Side-chain replacements in a nanobody against a DUF1508 domain

A surface that mixes charged and nonpolar side chains poses a chemical problem: a binder must cover the nonpolar parts without depriving nearby charges of water or a partner. The site on this DUF1508 domain-containing protein from Pseudomonadaceae was such a surface, formed from helices, loops and a little strand. All structures and binding effects described here were computed, and experiments might tell a different story.

Target sequence: MSGWFELKKSSSGTWRVRLKTAEATLLDKGQFDDRAAAEASIALFRENCVHPERYVRRIDSSGKNYFKLRSANRDIITKSHLYDSEPTLDKAIETIMRVGTTQLIKEA

Starting nanobody (VHH): EVQLVESGGGLVQAGGSLGLSCSASGLTISDYFFGWYRQAPGKQREFVARIFPDGTAIYADTVKGRFTISRDNAKNTVYLQMNSLKPEDTAVYYCSSFSIRHRLYWGQGTLVTVSS

The two are predicted to dock like this:
């Protein structure tokens, strides 16, 4: 399974980051002021996504499953999509841990 | 009860090689994610390498091309081969096992010292 980050500049001039595989978008984080901020966000994600204890599993008010990814200092790096079940969240975390350190960056 | 025991640490000169082992009991290693992490004095624990249940591996950028994670399912043992060692590789190396739905397990660590 291969993964890559996608960088996209919007018409408003802000930048968006996605982590993708052929089957899914695993991270979708937007509205960085410039390319350097978006790339710094990717670097921070790469450093943290390999630490299983930095995924904090949560359930929202509608019963959907998600995670927050934390840094070593407990700062929130990102929040995941909402998932219908614990197994689907677990598979997303496994996929992120497999592909989230990819050095592949594609500009859309 | 799950136990992970690291071995193979020691003193080695820069440019040298060292092989670490992580023997597992209480689990079948092919069912789990296994990783090597390291911690130098005064620093945060950092990721080194992971091997997945399907046998694929990922590496930290700082060790890519020099270190190889592998496993022997028959011996229930995970390995880390470290080549082209540098003084900055000096650390206590920890083996860990993880299943998404099970708790994270750690070994007690093995010290690797790389002298210049």
């Amino acid at each position: 399974m291969s993964g890559w980050f996608e960088l996209k500049k919007s018409s408003s001039g802000t930048w968006r980051v996605r982590l993708k595989t052929a089957e899914a978008t695993l991270l979708d984080k937007g509205q960085f002021d410039d390319r350097a901020a978006a790339e710094a966000s990717i670097a921070l994600f790469r450093e943290n996504c390999v630490h299983p204890e930095r995924y904090v599993r949560r359930i929202d008010s509608s019963g959907k499953n998600y995670f927050k990814l934390r840094s070593a200092n407990r700062d929130i790096i990102t929040k995941s999509h909402l998932y219908d079940s614990e197994p689907t969240l677990d598979k997303a975390i496994e996929t992120i841990m497999r592909v989230g350190t990819t050095q592949l960056i594609k500009e859309a | 009860e799950v136990q992970l025991v690291e071995s193979g640490g020691g003193l080695v000169q820069a440019g040298g090689s060292l092989g670490l082992s992580c023997s597992a009991s209480g689990l079948t290693i092919s069912d789990y994610f296994f990783g090597w992490y390291r911690q130098a004095p005064g620093k945060q624990r950092e990721f080194v390498a992971r091997i997945f249940p399907d046998g694929t591996a990922i590496y930290a950028d700082t060790v890519k091309g020099r270190f190889t994670i592998s496993r022997d399912n028959a011996k229930n043992t995970v390995y880390l081969q470290m080549n082209s060692l540098k003084p900055e590789d000096t650390a206590v190396y920890y083996c860990s096992s993880f299943s998404i739905r099970h708790r994270l397990y750690w070994g007690q660590g093995t010290l690797v010292t790389v002298s210049s």

Residues are numbered sequentially along each chain, not by an antibody scheme. At the start, the nanobody's framework met the target's V50, H51 and Q103, while its CDR loops lay mainly against the target's helical P52, D90, E94, M97 and R98. Each step made one or two replacements in the parent, the best design up to that point, and was compared with it.

1. R50K, in CDR2, was predicted to impair binding. The binder's arginine had donated a hydrogen bond to the backbone of target V50, whereas lysine only grazed V50 and P52. Since the charge was unchanged, the position probably depended on the reach and geometry of the guanidinium group. The starting design remained the parent.

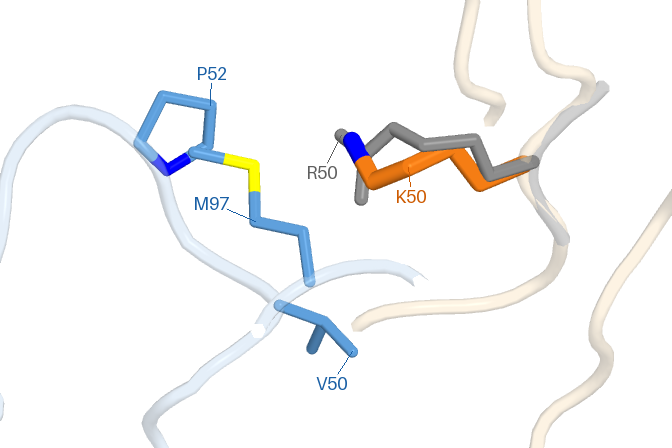
R50K near target V50, P52 and M97, with the old side chain in gray, the new one in orange and target residues in blue. Dashes in these pictures mark polar contacts in a single prediction; the description keeps to bonds found in a majority of the models.

2. T56G, also in CDR2, left predicted binding about the same. Threonine had formed a hydrogen bond with target R98, and glycine kept only a faint contact. That bond may have been worth little, or new contacts elsewhere, such as binder L104 against target E53, may have offset its loss. The replacement was not retained.

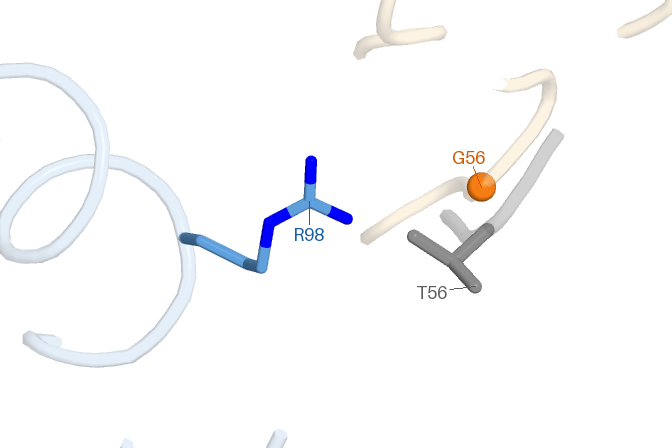
T56G beside target R98.

3. Together, F33Y in CDR1 and T56A in CDR2 were predicted to improve binding. The ring at binder position 33 still rested on target E94, and its new hydroxyl added a hydrogen bond to that residue. Alanine gave up the hydrogen bond to target R98, while binder L104 came against target E53. A hydroxyl suits a carboxylate, but this step could not divide the credit between the replacements. Both entered the new parent.

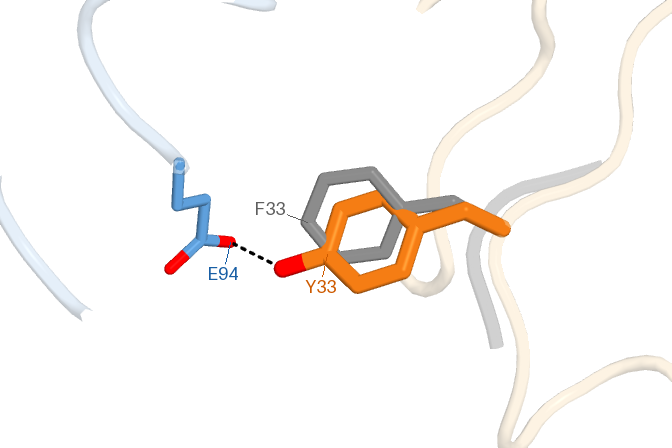
F33Y beside target E94.

4. A large predicted improvement in binding followed I100M in CDR3. Isoleucine had lain against target D90 in the parent; methionine extended across D90, I93 and E94 and preserved the backbone hydrogen bond to target R57. Its flexible, unbranched chain probably fitted the helix better, covering the nonpolar I93 and the carbon portions of the acidic side chains. M100 was carried forward.

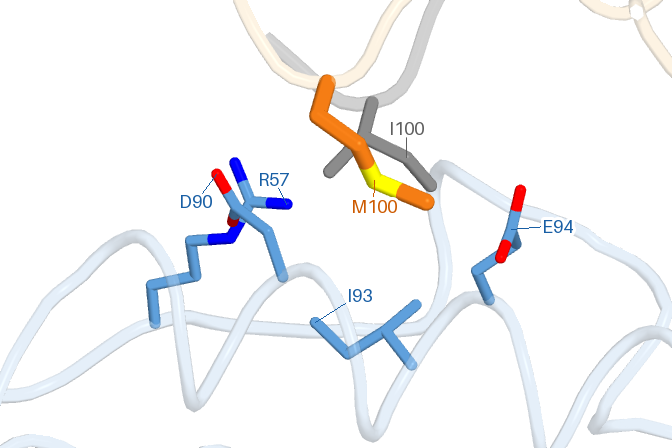
I100M among target R57, D90, I93 and E94.

5. D54W in CDR2, combined with M100Y, was predicted to impair binding severely. In the parent, binder D54 formed a salt bridge with target R98, and binder M100 lay along the helix. The variant could not be placed reliably on the target, so its contacts were unknown. Loss of the charge pair or crowding by either ring could have been responsible. The parent was kept.

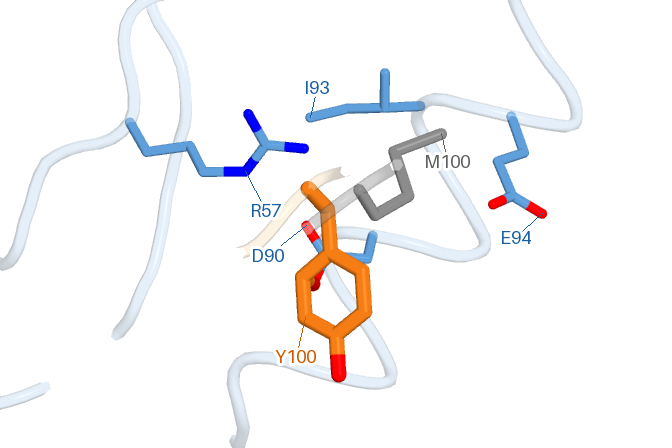
M100Y with target R57, D90, I93 and E94.

6. The pair I58N in CDR2 and S99R in CDR3 was predicted to improve binding. Isoleucine had only skimmed target V50, M97 and R98, but asparagine formed hydrogen bonds to the backbone of M97 and R98. An amide is well suited to exposed backbone groups near the end of a helix. Binder position 99 made no lasting target contact before or after, although CDR3 contacts shifted: M100 lost its backbone bond to target R57, and binder R101 settled against target R57 and D90. The amide offered the more direct explanation, but an indirect effect of R99 remained possible. This variant became the parent.

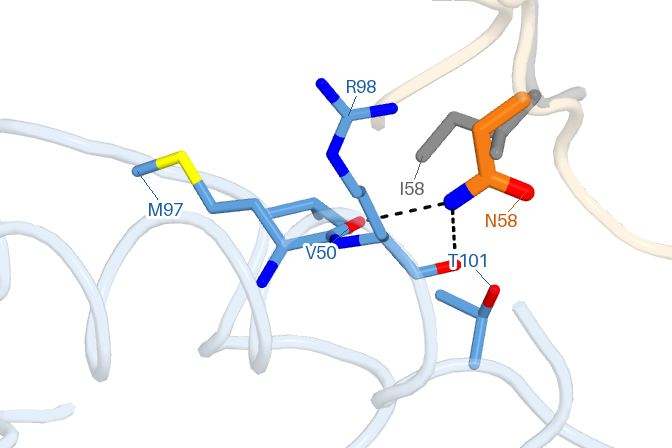
I58N near target V50, M97, R98 and T101.

7. With R101Y in CDR3, the model predicted a severe impairment of binding. The binder's arginine had formed salt bridges with target E86 and D90, despite lying near the like charge of target R57. Tyrosine offered neither acid a positive partner, which may explain why no dependable binding arrangement emerged. R101 stayed.

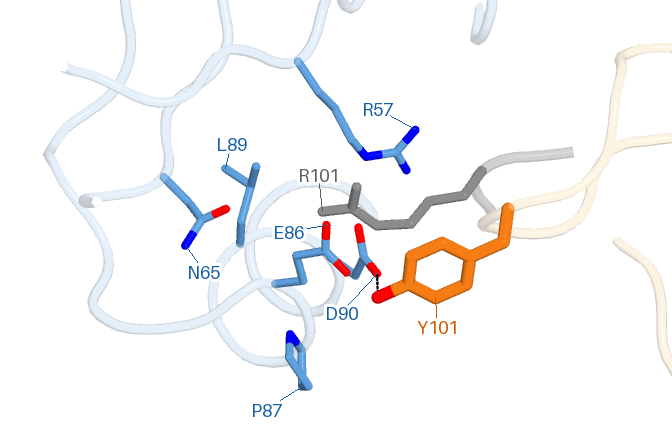
R101Y amid target R57, N65, E86, P87, L89 and D90.

8. N58A together with M100I was predicted to impair binding greatly. Alanine lost both hydrogen bonds to the backbone of target M97 and R98. Isoleucine reached the same target residues as methionine, D90, I93 and E94, so the gain in step 4 may have reflected quality of fit more than which neighbors were touched. Binder F52 and L104 also lost contact with target E94 and P52, respectively. Either replacement could have contributed, and neither was adopted.

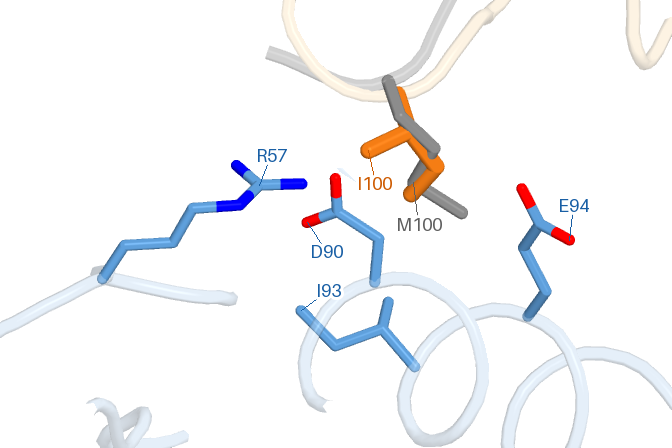
M100I with target R57, D90, I93 and E94.

9. Two CDR2 replacements, F52L and D54Y, were predicted to impair binding sharply. The binder's F52 ring had covered target E94, M97 and R98, next to the salt bridge between binder D54 and R98. The variant lacked both that ring and that charge, and its position on the target was too uncertain to interpret. The two effects could not be separated, and the parent stood.

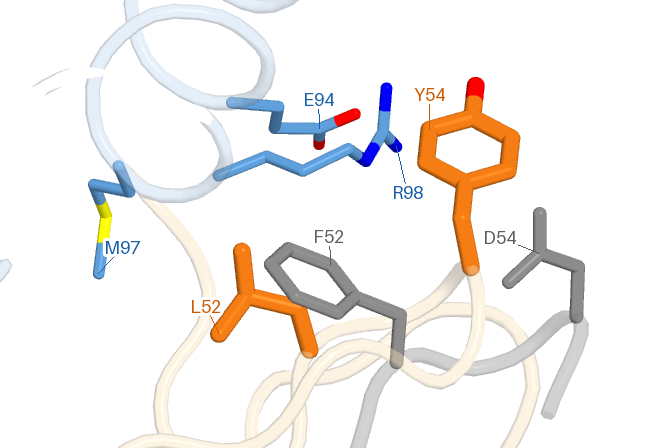
F52L and D54Y near target E94, M97 and R98.

10. The reversion Y33F made little difference to predicted binding. Phenylalanine lost the hydrogen bond to target E94 but still lay against that residue. The hydroxyl therefore seemed dispensable in this parent, a caution against attributing the gain in step 3 to its hydrogen bond. Y33 was retained.

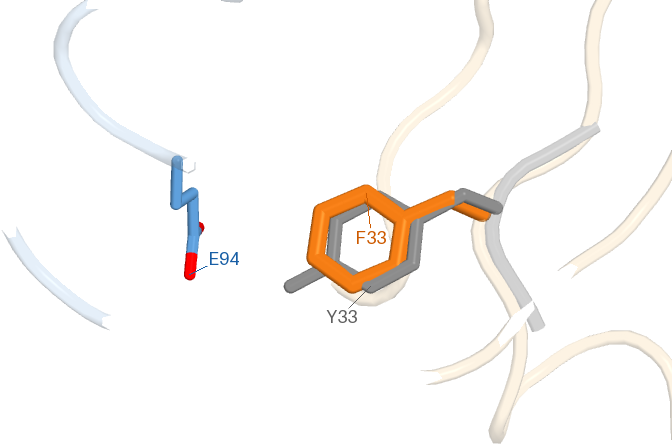
Y33F beside target E94.

11. On its own, F98V in CDR3 was predicted to impair binding greatly. The binder's phenylalanine had spanned target P52 and M97, whereas valine reached only P52. Binder F52, R101 and L104 also lost contacts, and new ones from binder R50 and D61 did not make up for the change. The ring probably filled a nonpolar space and helped to seat its neighbors. The parent kept F98.

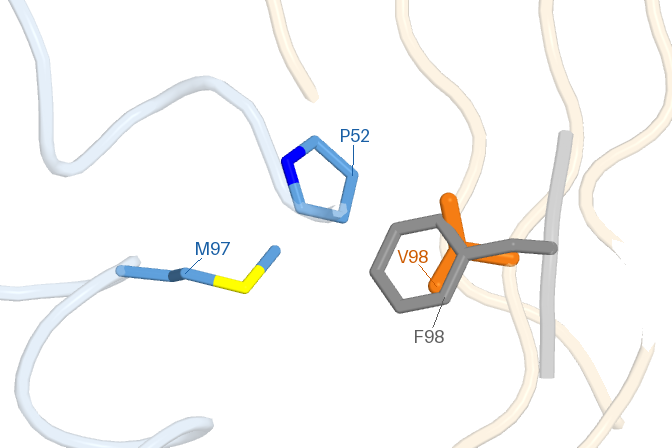
F98V with target P52 and M97.

12. D54S was predicted to impair binding. Serine made no persistent target contact, so the salt bridge to target R98 disappeared, as did the hydrogen bond from binder N58 to the R98 backbone. This single replacement suggested that the aspartate both paired with the arginine and steadied the neighboring contacts. D54 was kept.

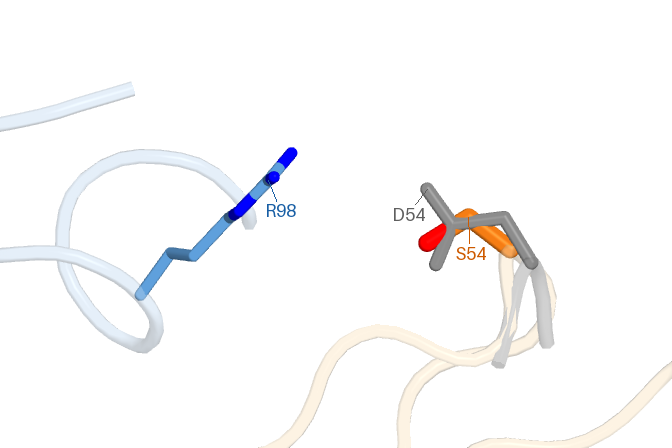
D54S beside target R98.

13. Predicted binding was greatly impaired by F98Y with R101K. Tyrosine still touched target P52 and M97, though it brought a hydroxyl to a nonpolar patch. Lysine kept the salt bridge to target E86 but lost the one to D90, perhaps because its single amino group could not span both acids as a guanidinium had. Binder F52 also lost contact with target E94 and M97. Both changes were chemically conservative, and their shares of the loss were unknown. The parent was unchanged.

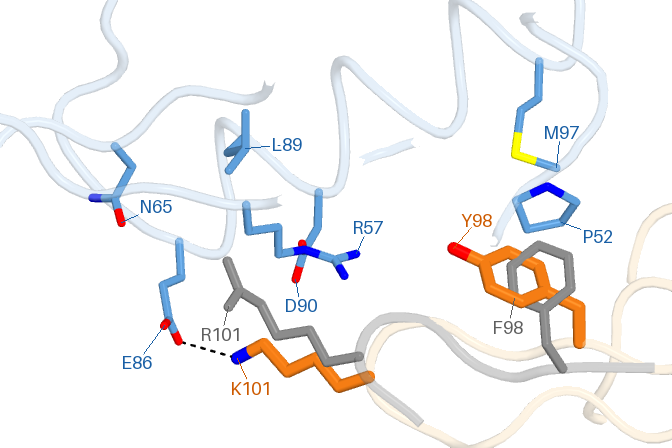
R101K and F98Y with target P52, R57, N65, E86, L89, D90 and M97.

14. Y33I combined with F98V was predicted to impair binding severely. Isoleucine touched target M97 instead of E94, valine again reached only target P52, and binder N58 lost both hydrogen bonds to the target backbone. Because F98V alone had caused a large predicted loss, this step said little about the need for a ring at binder position 33. Both replacements were discarded.

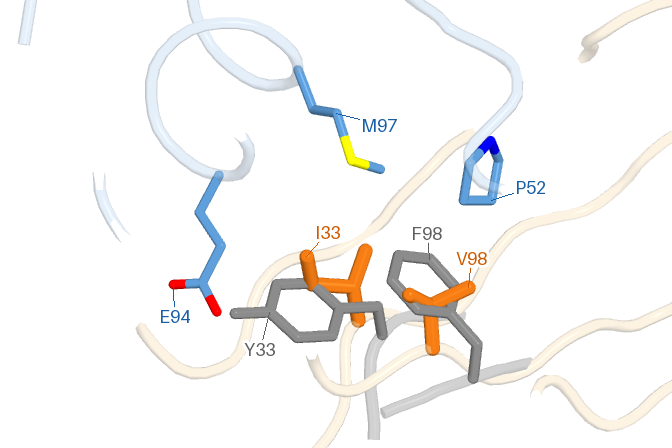
Y33I and F98V near target P52, E94 and M97.

15. For R50N with N58T, the prediction was a large impairment of binding. The shorter asparagine at binder position 50 lost the bond to the backbone of target V50 and merely brushed M97. Threonine at position 58 leaned on target R98 without bonding to the backbone of M97 or R98. Both new side chains were polar, but apparently lacked the reach or shape to meet those groups. The parent stood.

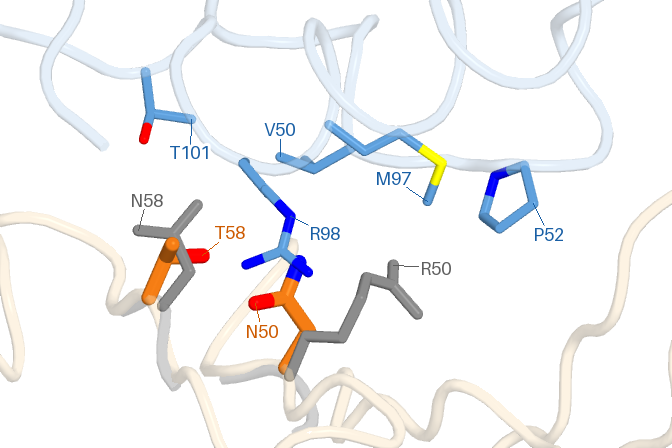
N58T and R50N near target V50, P52, M97, R98 and T101.

16. D54E in CDR2, with L104M in CDR3, was predicted to impair binding markedly. Glutamate preserved the salt bridge to target R98, but its longer chain put negative charge near target E94, and binder F52 lost contact with target M97. Methionine touched target P52 and E53 just as leucine had, so its contacts explained nothing of the loss. Repulsion was a plausible cause, though neither replacement was tried alone, and neither was kept.

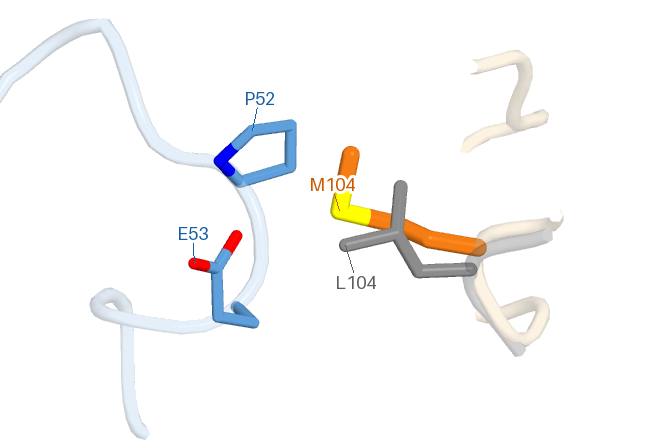
L104M beside target P52 and E53.

The best design overall came from step 6 and carried F33Y, T56A, I58N, S99R and I100M. It was predicted to bind far better than the starting nanobody, with a confidently modelled interface.

Final nanobody: EVQLVESGGGLVQAGGSLGLSCSASGLTISDYYFGWYRQAPGKQREFVARIFPDGAANYADTVKGRFTISRDNAKNTVYLQMNSLKPEDTAVYYCSSFRMRHRLYWGQGTLVTVSS

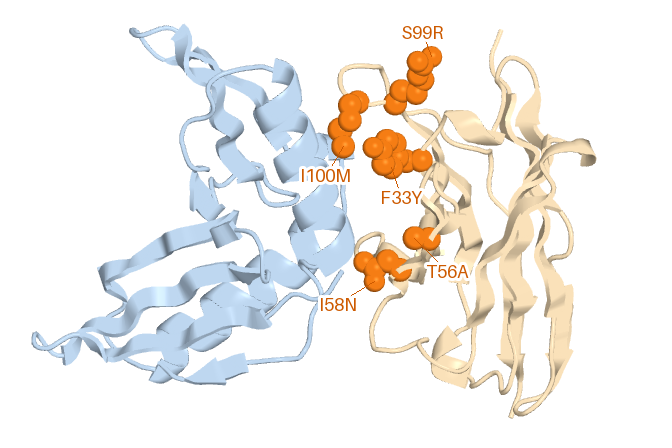
The whole final complex, with the target in pale blue, the binder in pale orange and side chains that differ from the start as orange spheres.

The predictions favored a binder that covered the target's nonpolar surface and set precisely sized polar groups around it. Single replacements gave the clearest evidence: phenylalanine at binder position 98 across target P52 and M97, methionine at 100 along target I93, arginine at 101 for target E86 and D90, aspartate at 54 for target R98, and arginine at 50 for the backbone of target V50. Paired replacements suggested, less firmly, asparagine at binder position 58 for the backbone of target M97 and R98, and phenylalanine at 52 over those residues. Either phenylalanine or tyrosine served at binder position 33, and the hydrogen bond from position 56 appeared expendable.

The predictions argued against shrinking the ring at binder position 98, removing the charges at 54 or 101, and treating lysine as a substitute for arginine. Bulky rings at 54 or 100 and a longer acid at 54 were also suspect, although each appeared only alongside another replacement.